Design review of a nanobody against Tautonia response regulator MprA

Target sequence, possibly a single domain of MprA: MAPRLLIVEDDFTLSEVWRTVFSARGWEVSVASSVAEGLARLDPAPDYLILDLQLPDGAGEAVLRRVRDSGLKTRVAVTTGSDDASRLAALEPEALFRKPVDVVDVWRLGSLSEAG

Starting nanobody, numbered sequentially along the chain: QVQLVESGGGLVQAGGSLRLSCAASGRTSSTNQRGWFRQAPGKERDIVAAIISRSGFLYYADSVKGRFTISRDNAKNTVYLQMNSLKPEDTAVYYCNANYRHKKGGRKKHSWGQGTQVTVSS

In silico complex, binder last:
């Protein structure tokens, strides 16, 4: 069964880069461009979530909060343009990346779950 | 709104080179991220190369690494795709894409150009 990635990102080019990198490596990829769309795509639960905090309809941490509150096993990598990540600590994302993000670093985080 | 015009496509023999240009006009001060996509007959449109950030992050699809180079001339609001060592499988309509934010804090939007045909004969 192919691992499932959800991308929540409103930058079309960046989301297509993520899709291409992961799809070429056997992932089944879904893309959401808003908080509302991201929340709707948590069922079925993705294995990995690449989540941008700056979305048009609110703060992206709402998606991370839903993942944690629902008890989903989804590993979450958060990407942000903002300087302050301390408000996210209680939600325990697997990684926090400041933009601009090196695609390889985000890929490596997702791929480690396959080894373990 | 941002308008994009691609140029530079054509017919070339395998092993040859082409340089595509994508000129942006309109409210170009908000366009930070640019990309080249391509669509072969019967295939979906795929990303080829992109300039993601001011820090110079560049993405290349595995199929074009080492052969294609994306670059930008900010003074001309133009993005280029230098295509070397062309192969028949590079035959496609090439589209440029620009992402922009209409207003601060708003949804990012994107524009496509009309496309330019690249045909590589064997």
């Amino acid at each position: 069964m192919a691992p499932r990635l959800l991308i929540v990102e409103d930058d079309f080019t960046l989301s297509e880069v993520w899709r291409t990198v992961f799809s070429a490596r056997g992932w089944e990829v879904s893309v959401a461009s808003s908080v509302a769309e991201g929340l709707a795509r948590l069922d079925p639960a993705p294995d990995y979530l690449i989540l941008d905090l700056q979305l048009p309809d609110g703060a992206g941490e709402a998606v991370l909060r839903r993942v944690r509150d629902s008890g989903l096993k989804t590993r979450v990598a958060v990407t942000t343009g903002s300087d302050d990540a301390s408000r996210l600590a209680a939600l325990e994302p697997e990684a926090l990346f400041r933009k601009p993000v090196d695609v390889v670093d985000v890929w490596r985080l997702g791929s480690l779950s396959e080894a373990g | 709104q941002v308008q994009l015009v691609e140029s530079g496509g054509g017919l070339v023999q395998a092993g040859g080179s082409l340089r595509l240009s994508c000129a942006a006009s309109g409210r170009t001060s908000s366009t930070n991220q640019r990309g080249w996509f391509r669509q072969a007959p019967g295939k979906e449109r795929d990303i080829v190369a992109a300039i993601i950030s001011r820090s110079g992050f560049l993405y290349y699809a595995d199929s074009v690494k080492g052969r294609f180079t994306i670059s930008r001339d900010n003074a001309k609001n133009t993005v280029y795709l230098q295509m070397n060592s062309l192969k028949p499988e590079d035959t496609a309509v090439y589209y440029c894409n620009a992402n922009y934010r209409h207003k601060k804090g708003g949804r990012k939007k994107h524009s496509w150009g009309q496309g330019t045909q690249v045909t590589v004969s064997s």

All structures, and all judgments of whether a swap helps or harms binding, are computed rather than measured.

Design 1 makes Y59T in the binder's CDR2, where Tyr59 rests against the target's helical Val17 and Val21. The variant is expected to bind less tightly than the starting nanobody, which remains the current lead. It cannot be placed reliably on the target, so contacts offer no explanation.

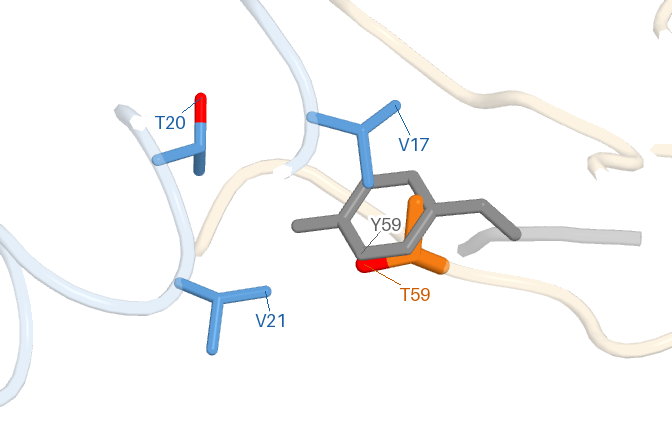
Y59T near target Val17, Thr20 and Val21, with the old side chain gray, the new one orange and target residues blue. Only one of the repeated predictions is pictured each time, with dashes for its possible hydrogen bonds; the text follows the consensus of the predictions, so the two can differ.

Design 2 makes S55L+K108Y. In CDR2, Ser55 only grazes target Pro100; in CDR3, Lys108 lies against target Asp10 and forms a salt bridge with Asp11. Introducing the pair greatly raises predicted affinity, and this becomes the current lead. Leu55 nestles among target Leu14, Thr79, Thr80 and Val101, with a backbone-to-backbone hydrogen bond to Val101. Tyr108 stays against both aspartates and makes a backbone hydrogen bond to Asp10. Binder Arg54 gains salt bridges to target Glu9 and Asp52, and binder Ser53 a backbone hydrogen bond to target Lys99. Leucine plausibly anchors CDR2 in a largely nonpolar hollow, though the gain belongs to both swaps together.

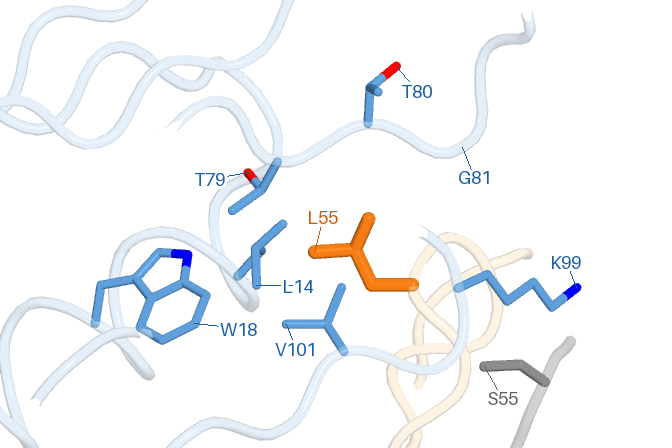
S55L among target Leu14, Thr79, Thr80 and Val101, with the old binder laid onto the new pose.

Design 3 makes L55M, replacing the leucine in that hollow. Modelled affinity is far lower than the current lead's. Met55 merely brushes target Pro100, suggesting that a longer, unbranched chain fits poorly despite being hydrophobic.

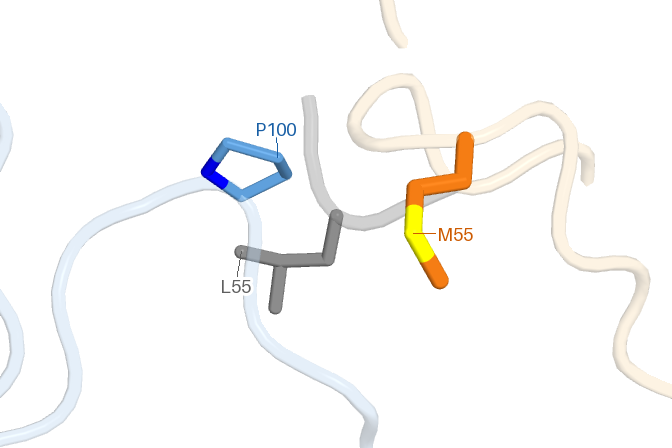
L55M near target Pro100, with the old binder laid onto the new pose.

Design 4 makes Y59R, changing the tyrosine on target Val17 and Val21. The variant is predicted to bind far less tightly than the current lead. No dependable binding geometry emerges, though a charge beside valines is plausibly costly.

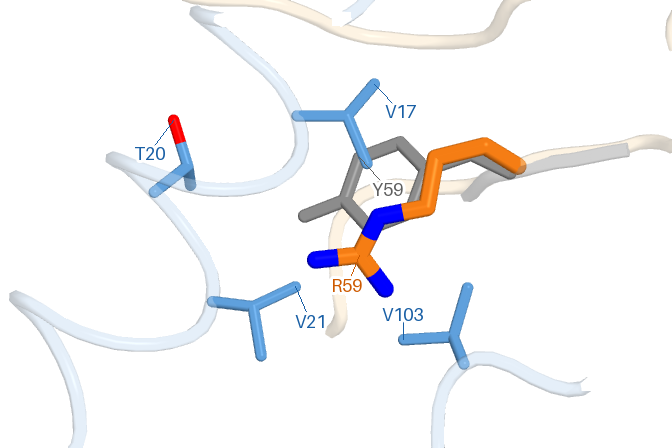
Y59R laid onto the earlier pose, near target Val17, Val21 and Val103.

Design 5 makes F57M in CDR2, where Phe57 touches target Leu14, Val17, Trp18, Val101 and Val103. The swap raises computed affinity and joins the current lead. Met57 retains target Trp18, Val101 and Val103; binder Phe37 gains contact with target Thr13, while binder Ser53 loses its bond to target Lys99. Flexible methionine may follow this hydrophobic surface more comfortably than a rigid ring.

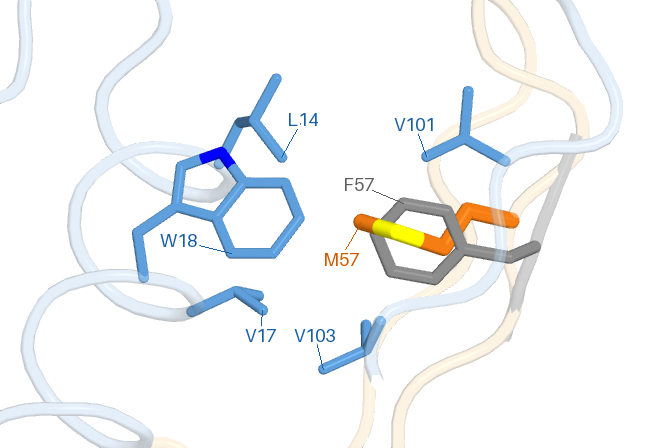
F57M among target Leu14, Val17, Trp18, Val101 and Val103.

Design 6 makes Y59I, again at the contact with target Val17 and Val21. Predicted affinity falls far below the current lead's. The placement is too uncertain to show why, but hydrophobicity alone seems insufficient here.

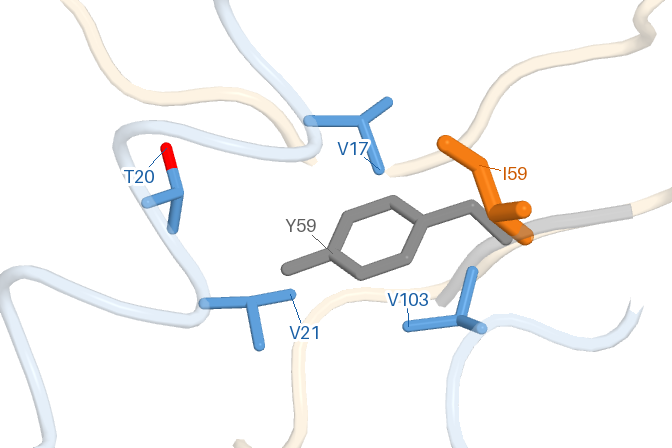
Y59I laid onto the earlier pose, near target Val17, Val21 and Val103.

Design 7 makes S53A+L55V. Ser53 skims target Lys99, while Leu55 meets target Leu14, Thr79, Thr80 and Val101. The variant is expected to bind less tightly than the current lead. Ala53 remains peripheral, and Val55 keeps target Leu14 and the backbone bond to Val101 but misses both threonines. Binder Met57 picks up target Leu14, and binder Gln33 loses its hydrogen bond to target Asp11. Valine's shorter reach is the likelier cause, although it is not tested alone.

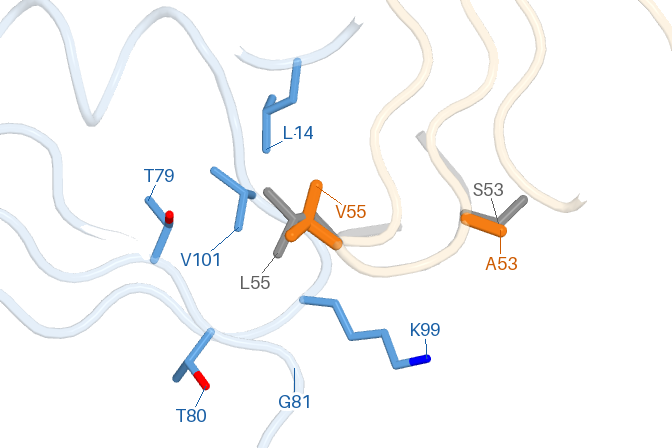
S53A+L55V near target Leu14, Thr79, Thr80, Lys99 and Val101.

Design 8 makes Q33T in CDR1, where Gln33 touches and hydrogen-bonds to target Asp11. Introducing threonine raises predicted affinity, making this the current lead. Thr33 preserves those interactions and also meets target Thr13, whose backbone gains a hydrogen bond with binder Asn99. A compact hydroxyl side chain probably suits this polar spot at the start of the target helix.

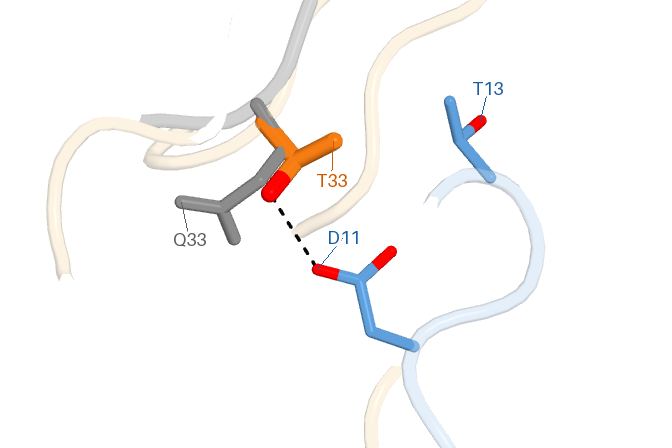
Q33T beside target Asp11 and Thr13.

Design 9 makes S53A+N99D. Ser53 grazes target Lys99; Asn99, in CDR3, touches target Asp11 and hydrogen-bonds to Thr13 and the backbone of Phe12 and Thr13. Computed affinity is about the same, and the current lead stands. Ala53 changes little. Asp99 keeps the bonds to target Thr13 but only touches Phe12, and brings a like charge near Asp11. The retained bonds may explain why this is tolerated.

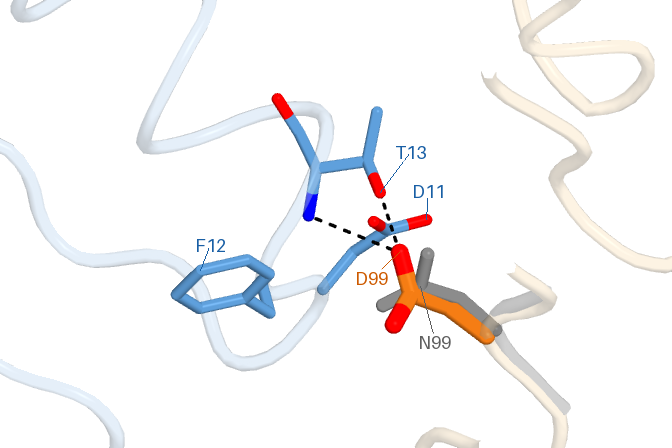
N99D beside target Asp11, Phe12 and Thr13.

Design 10 makes T33P+S53Q, changing the threonine on target Asp11 and Thr13 and the serine near target Lys99. The variant is predicted to bind less tightly than the current lead. Gln53 stays marginal, and Pro33 makes no lasting contact. Binder Arg34 now pairs with target Asp11. Target Thr13 gains binder Arg34 and Ile52 as neighbours, but loses binder Phe37 and its backbone bond with binder Asn99. Proline lacks a hydroxyl and may reshape CDR1, though glutamine could contribute.

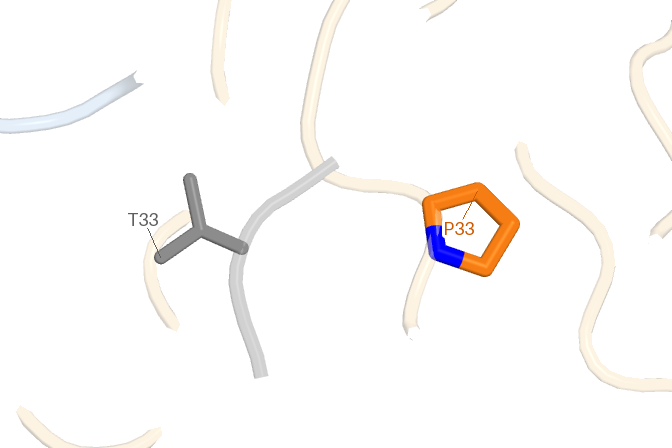
T33P with the old binder laid onto the new pose and no target residue close enough to draw.

Design 11 makes Y59N+Y108M. Tyr59 covers target Val17 and Val21, and Tyr108 lies along target Asp10 and Asp11. Introducing both roughly preserves modelled affinity, and neither is carried forward. Asn59 touches target Val17 and Val103, while Met108 reproduces tyrosine's contacts, including the backbone bond. Neither ring appears essential, although one swap could be offsetting the other.

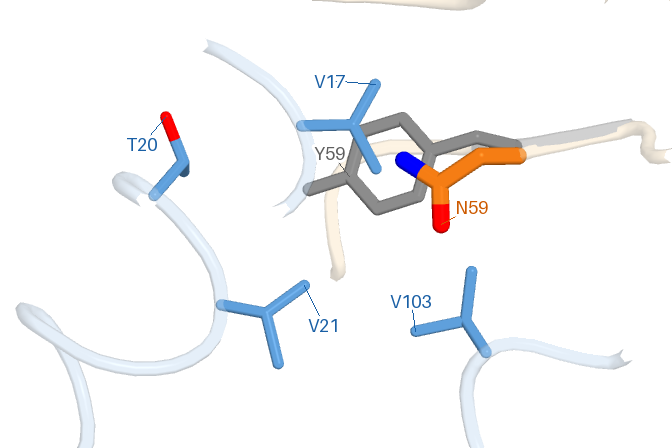
Y59N near target Val17, Val21 and Val103.

Design 12 makes Y59E at the same tyrosine on target Val17 and Val21. Predicted affinity is lower than the current lead's. Glu59 reaches target Val17 and Val103, but binder Leu55 loses target Thr79 and binder Met57 loses target Val103. A charge on this nonpolar patch may unsettle the neighbouring CDR2 contacts.

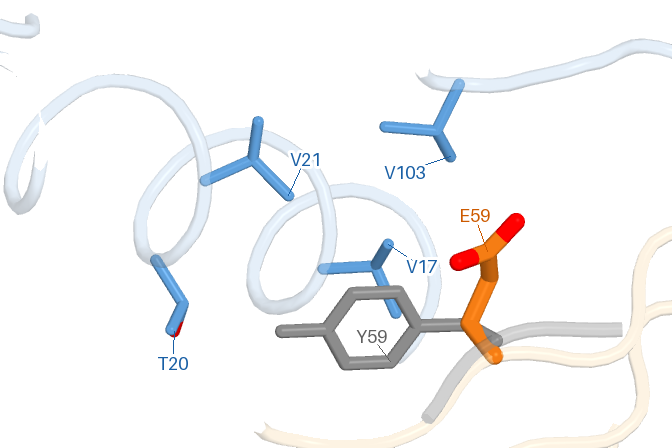
Y59E near target Val17, Val21 and Val103.

Design 13 makes M57V+R107H. In the current lead, Met57 touches target Leu14, Trp18, Val101 and Val103, while CDR3's Arg107 skims target Asp10 and Pro56. The variant is expected to bind far less tightly. Val57 meets only target Pro100 and Val101, and His107 rests on target Pro56. Binder Ile52 gains target Val17, but binder Leu55 loses target Thr79 and Thr80, and binder Thr33 sits less snugly on target Asp11. Valine is probably too short for the patch, though histidine may share responsibility.

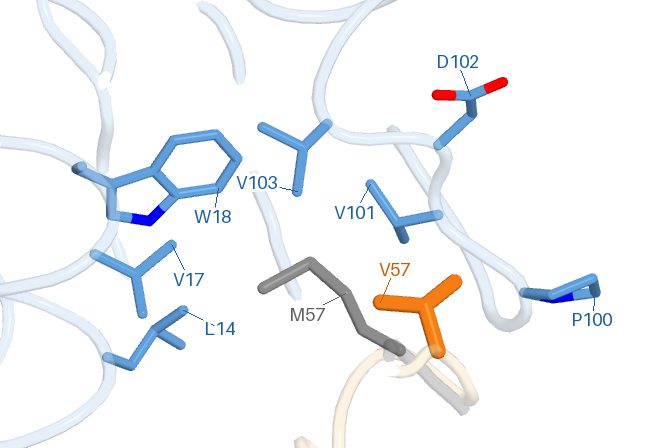
M57V near target Leu14, Trp18, Pro100, Val101 and Val103.

Design 14 makes M57V+N99V, replacing that methionine and the asparagine bonded to target Phe12 and Thr13. The pair lowers computed affinity relative to the current lead. Val57 touches only target Val101, and Val99 only target Asp11. Lost hydrophobic reach and lost hydrogen bonds could both matter.

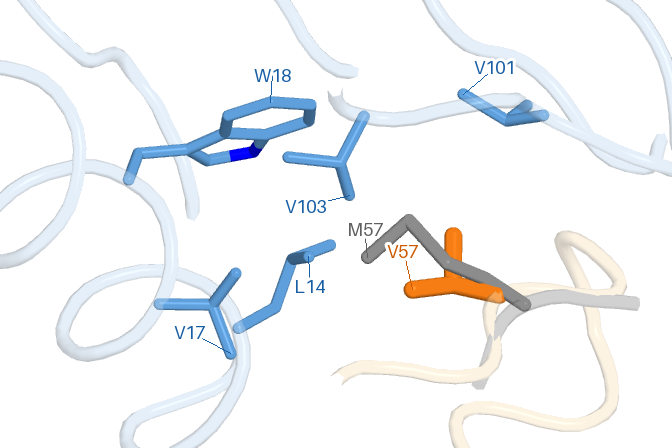
M57V near target Leu14, Trp18, Val101 and Val103.

Design 15 makes L55D, changing the leucine among target Leu14, Thr79, Thr80 and Val101. Modelled affinity is far below the current lead's. Asp55 finds no stable partner, binder Arg54 loses its salt bridges, and binder Thr33 loosens against target Asp11. Binder Ser53 and Met57 pick up target Pro100 and Asp102, respectively. The cost of burying a carboxylate likely displaces the loop.

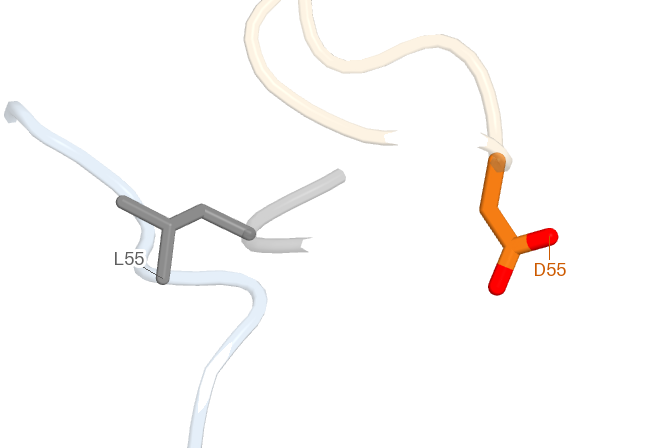
L55D with the old binder laid onto the new pose and no target residue close enough to draw.

Design 16 makes Y108F, removing the hydroxyl from the ring beside target Asp10 and Asp11. The variant is predicted to bind about as well as the current lead, which is retained. Phe108 keeps the same contacts and backbone bond, so the hydroxyl seems dispensable.

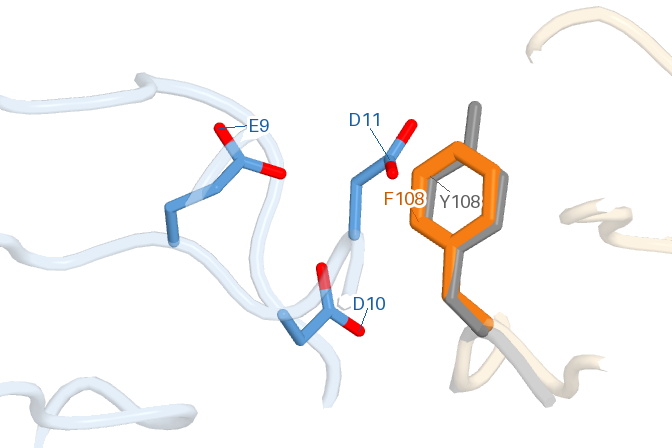
Y108F beside target Glu9, Asp10 and Asp11.

Design 17 makes T33S, trimming the threonine against target Asp11 and Thr13. Introducing serine leaves predicted affinity about level, and the current lead stays. Ser33 still hydrogen-bonds to target Asp11 and touches Thr13. Binder Asn32 gains a bond to target Asp11, while binder Asn99 loses its bond to the target's Thr13 backbone. A small side chain with a hydroxyl appears sufficient.

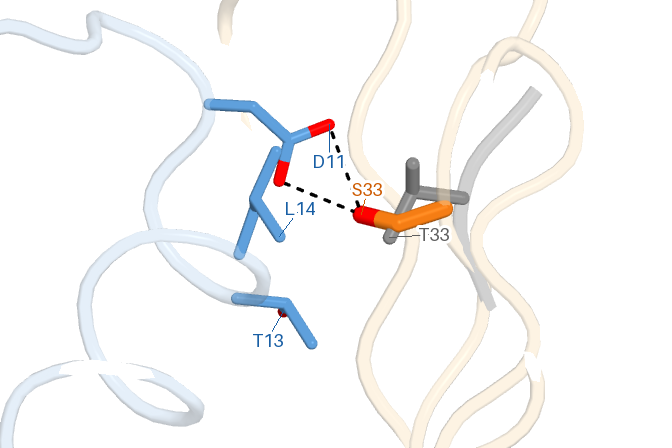
T33S beside target Asp11, Thr13 and Leu14.

The best overall is design 8, carrying Q33T+S55L+F57M+K108Y. Its interface is modelled with confidence, and it is predicted to bind far more tightly than the starting nanobody.

Final sequence: QVQLVESGGGLVQAGGSLRLSCAASGRTSSTNTRGWFRQAPGKERDIVAAIISRLGMLYYADSVKGRFTISRDNAKNTVYLQMNSLKPEDTAVYYCNANYRHKKGGRYKHSWGQGTQVTVSS

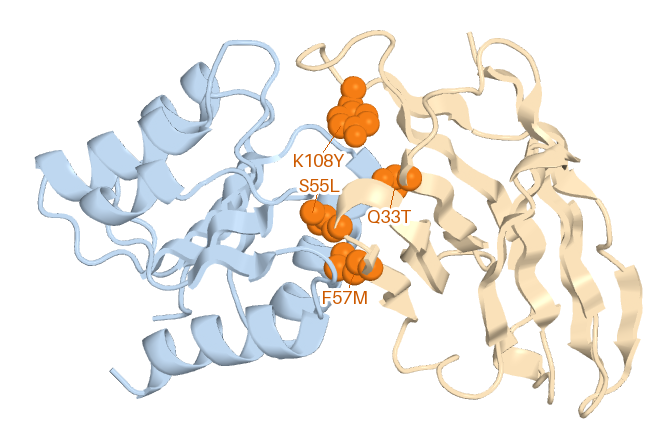
The final complex, with the target pale blue, the binder pale orange and side chains that differ from the start as orange spheres.

The predictions favor a binder whose CDR2 fits the target's hydrophobic surface closely. Binder position 55 prefers leucine, which reaches target Leu14, Thr79, Thr80 and Val101 while neighbouring binder Arg54 pairs with target Glu9 and Asp52. Position 57 prefers methionine, long and flexible against target Trp18, Val101 and Val103. Tyrosine is the best-supported choice at 59, over target Val17 and Val21; asparagine is tolerated there, but is tried only alongside Y108M.

Around target Asp10 to Thr13, the predictions favor threonine or serine at binder position 33 and a hydrogen-bonding side chain at 99. Position 108 accepts tyrosine, phenylalanine and apparently methionine, all large and uncharged. Binder Phe37, His110 and Trp112 cover target Phe12, but their alternatives are unexplored. The models argue against methionine or aspartate at binder position 55 and charged or beta-branched residues at 59. On the weaker evidence of paired swaps, they also discourage valine at 55, 57 or 99 and proline at 33.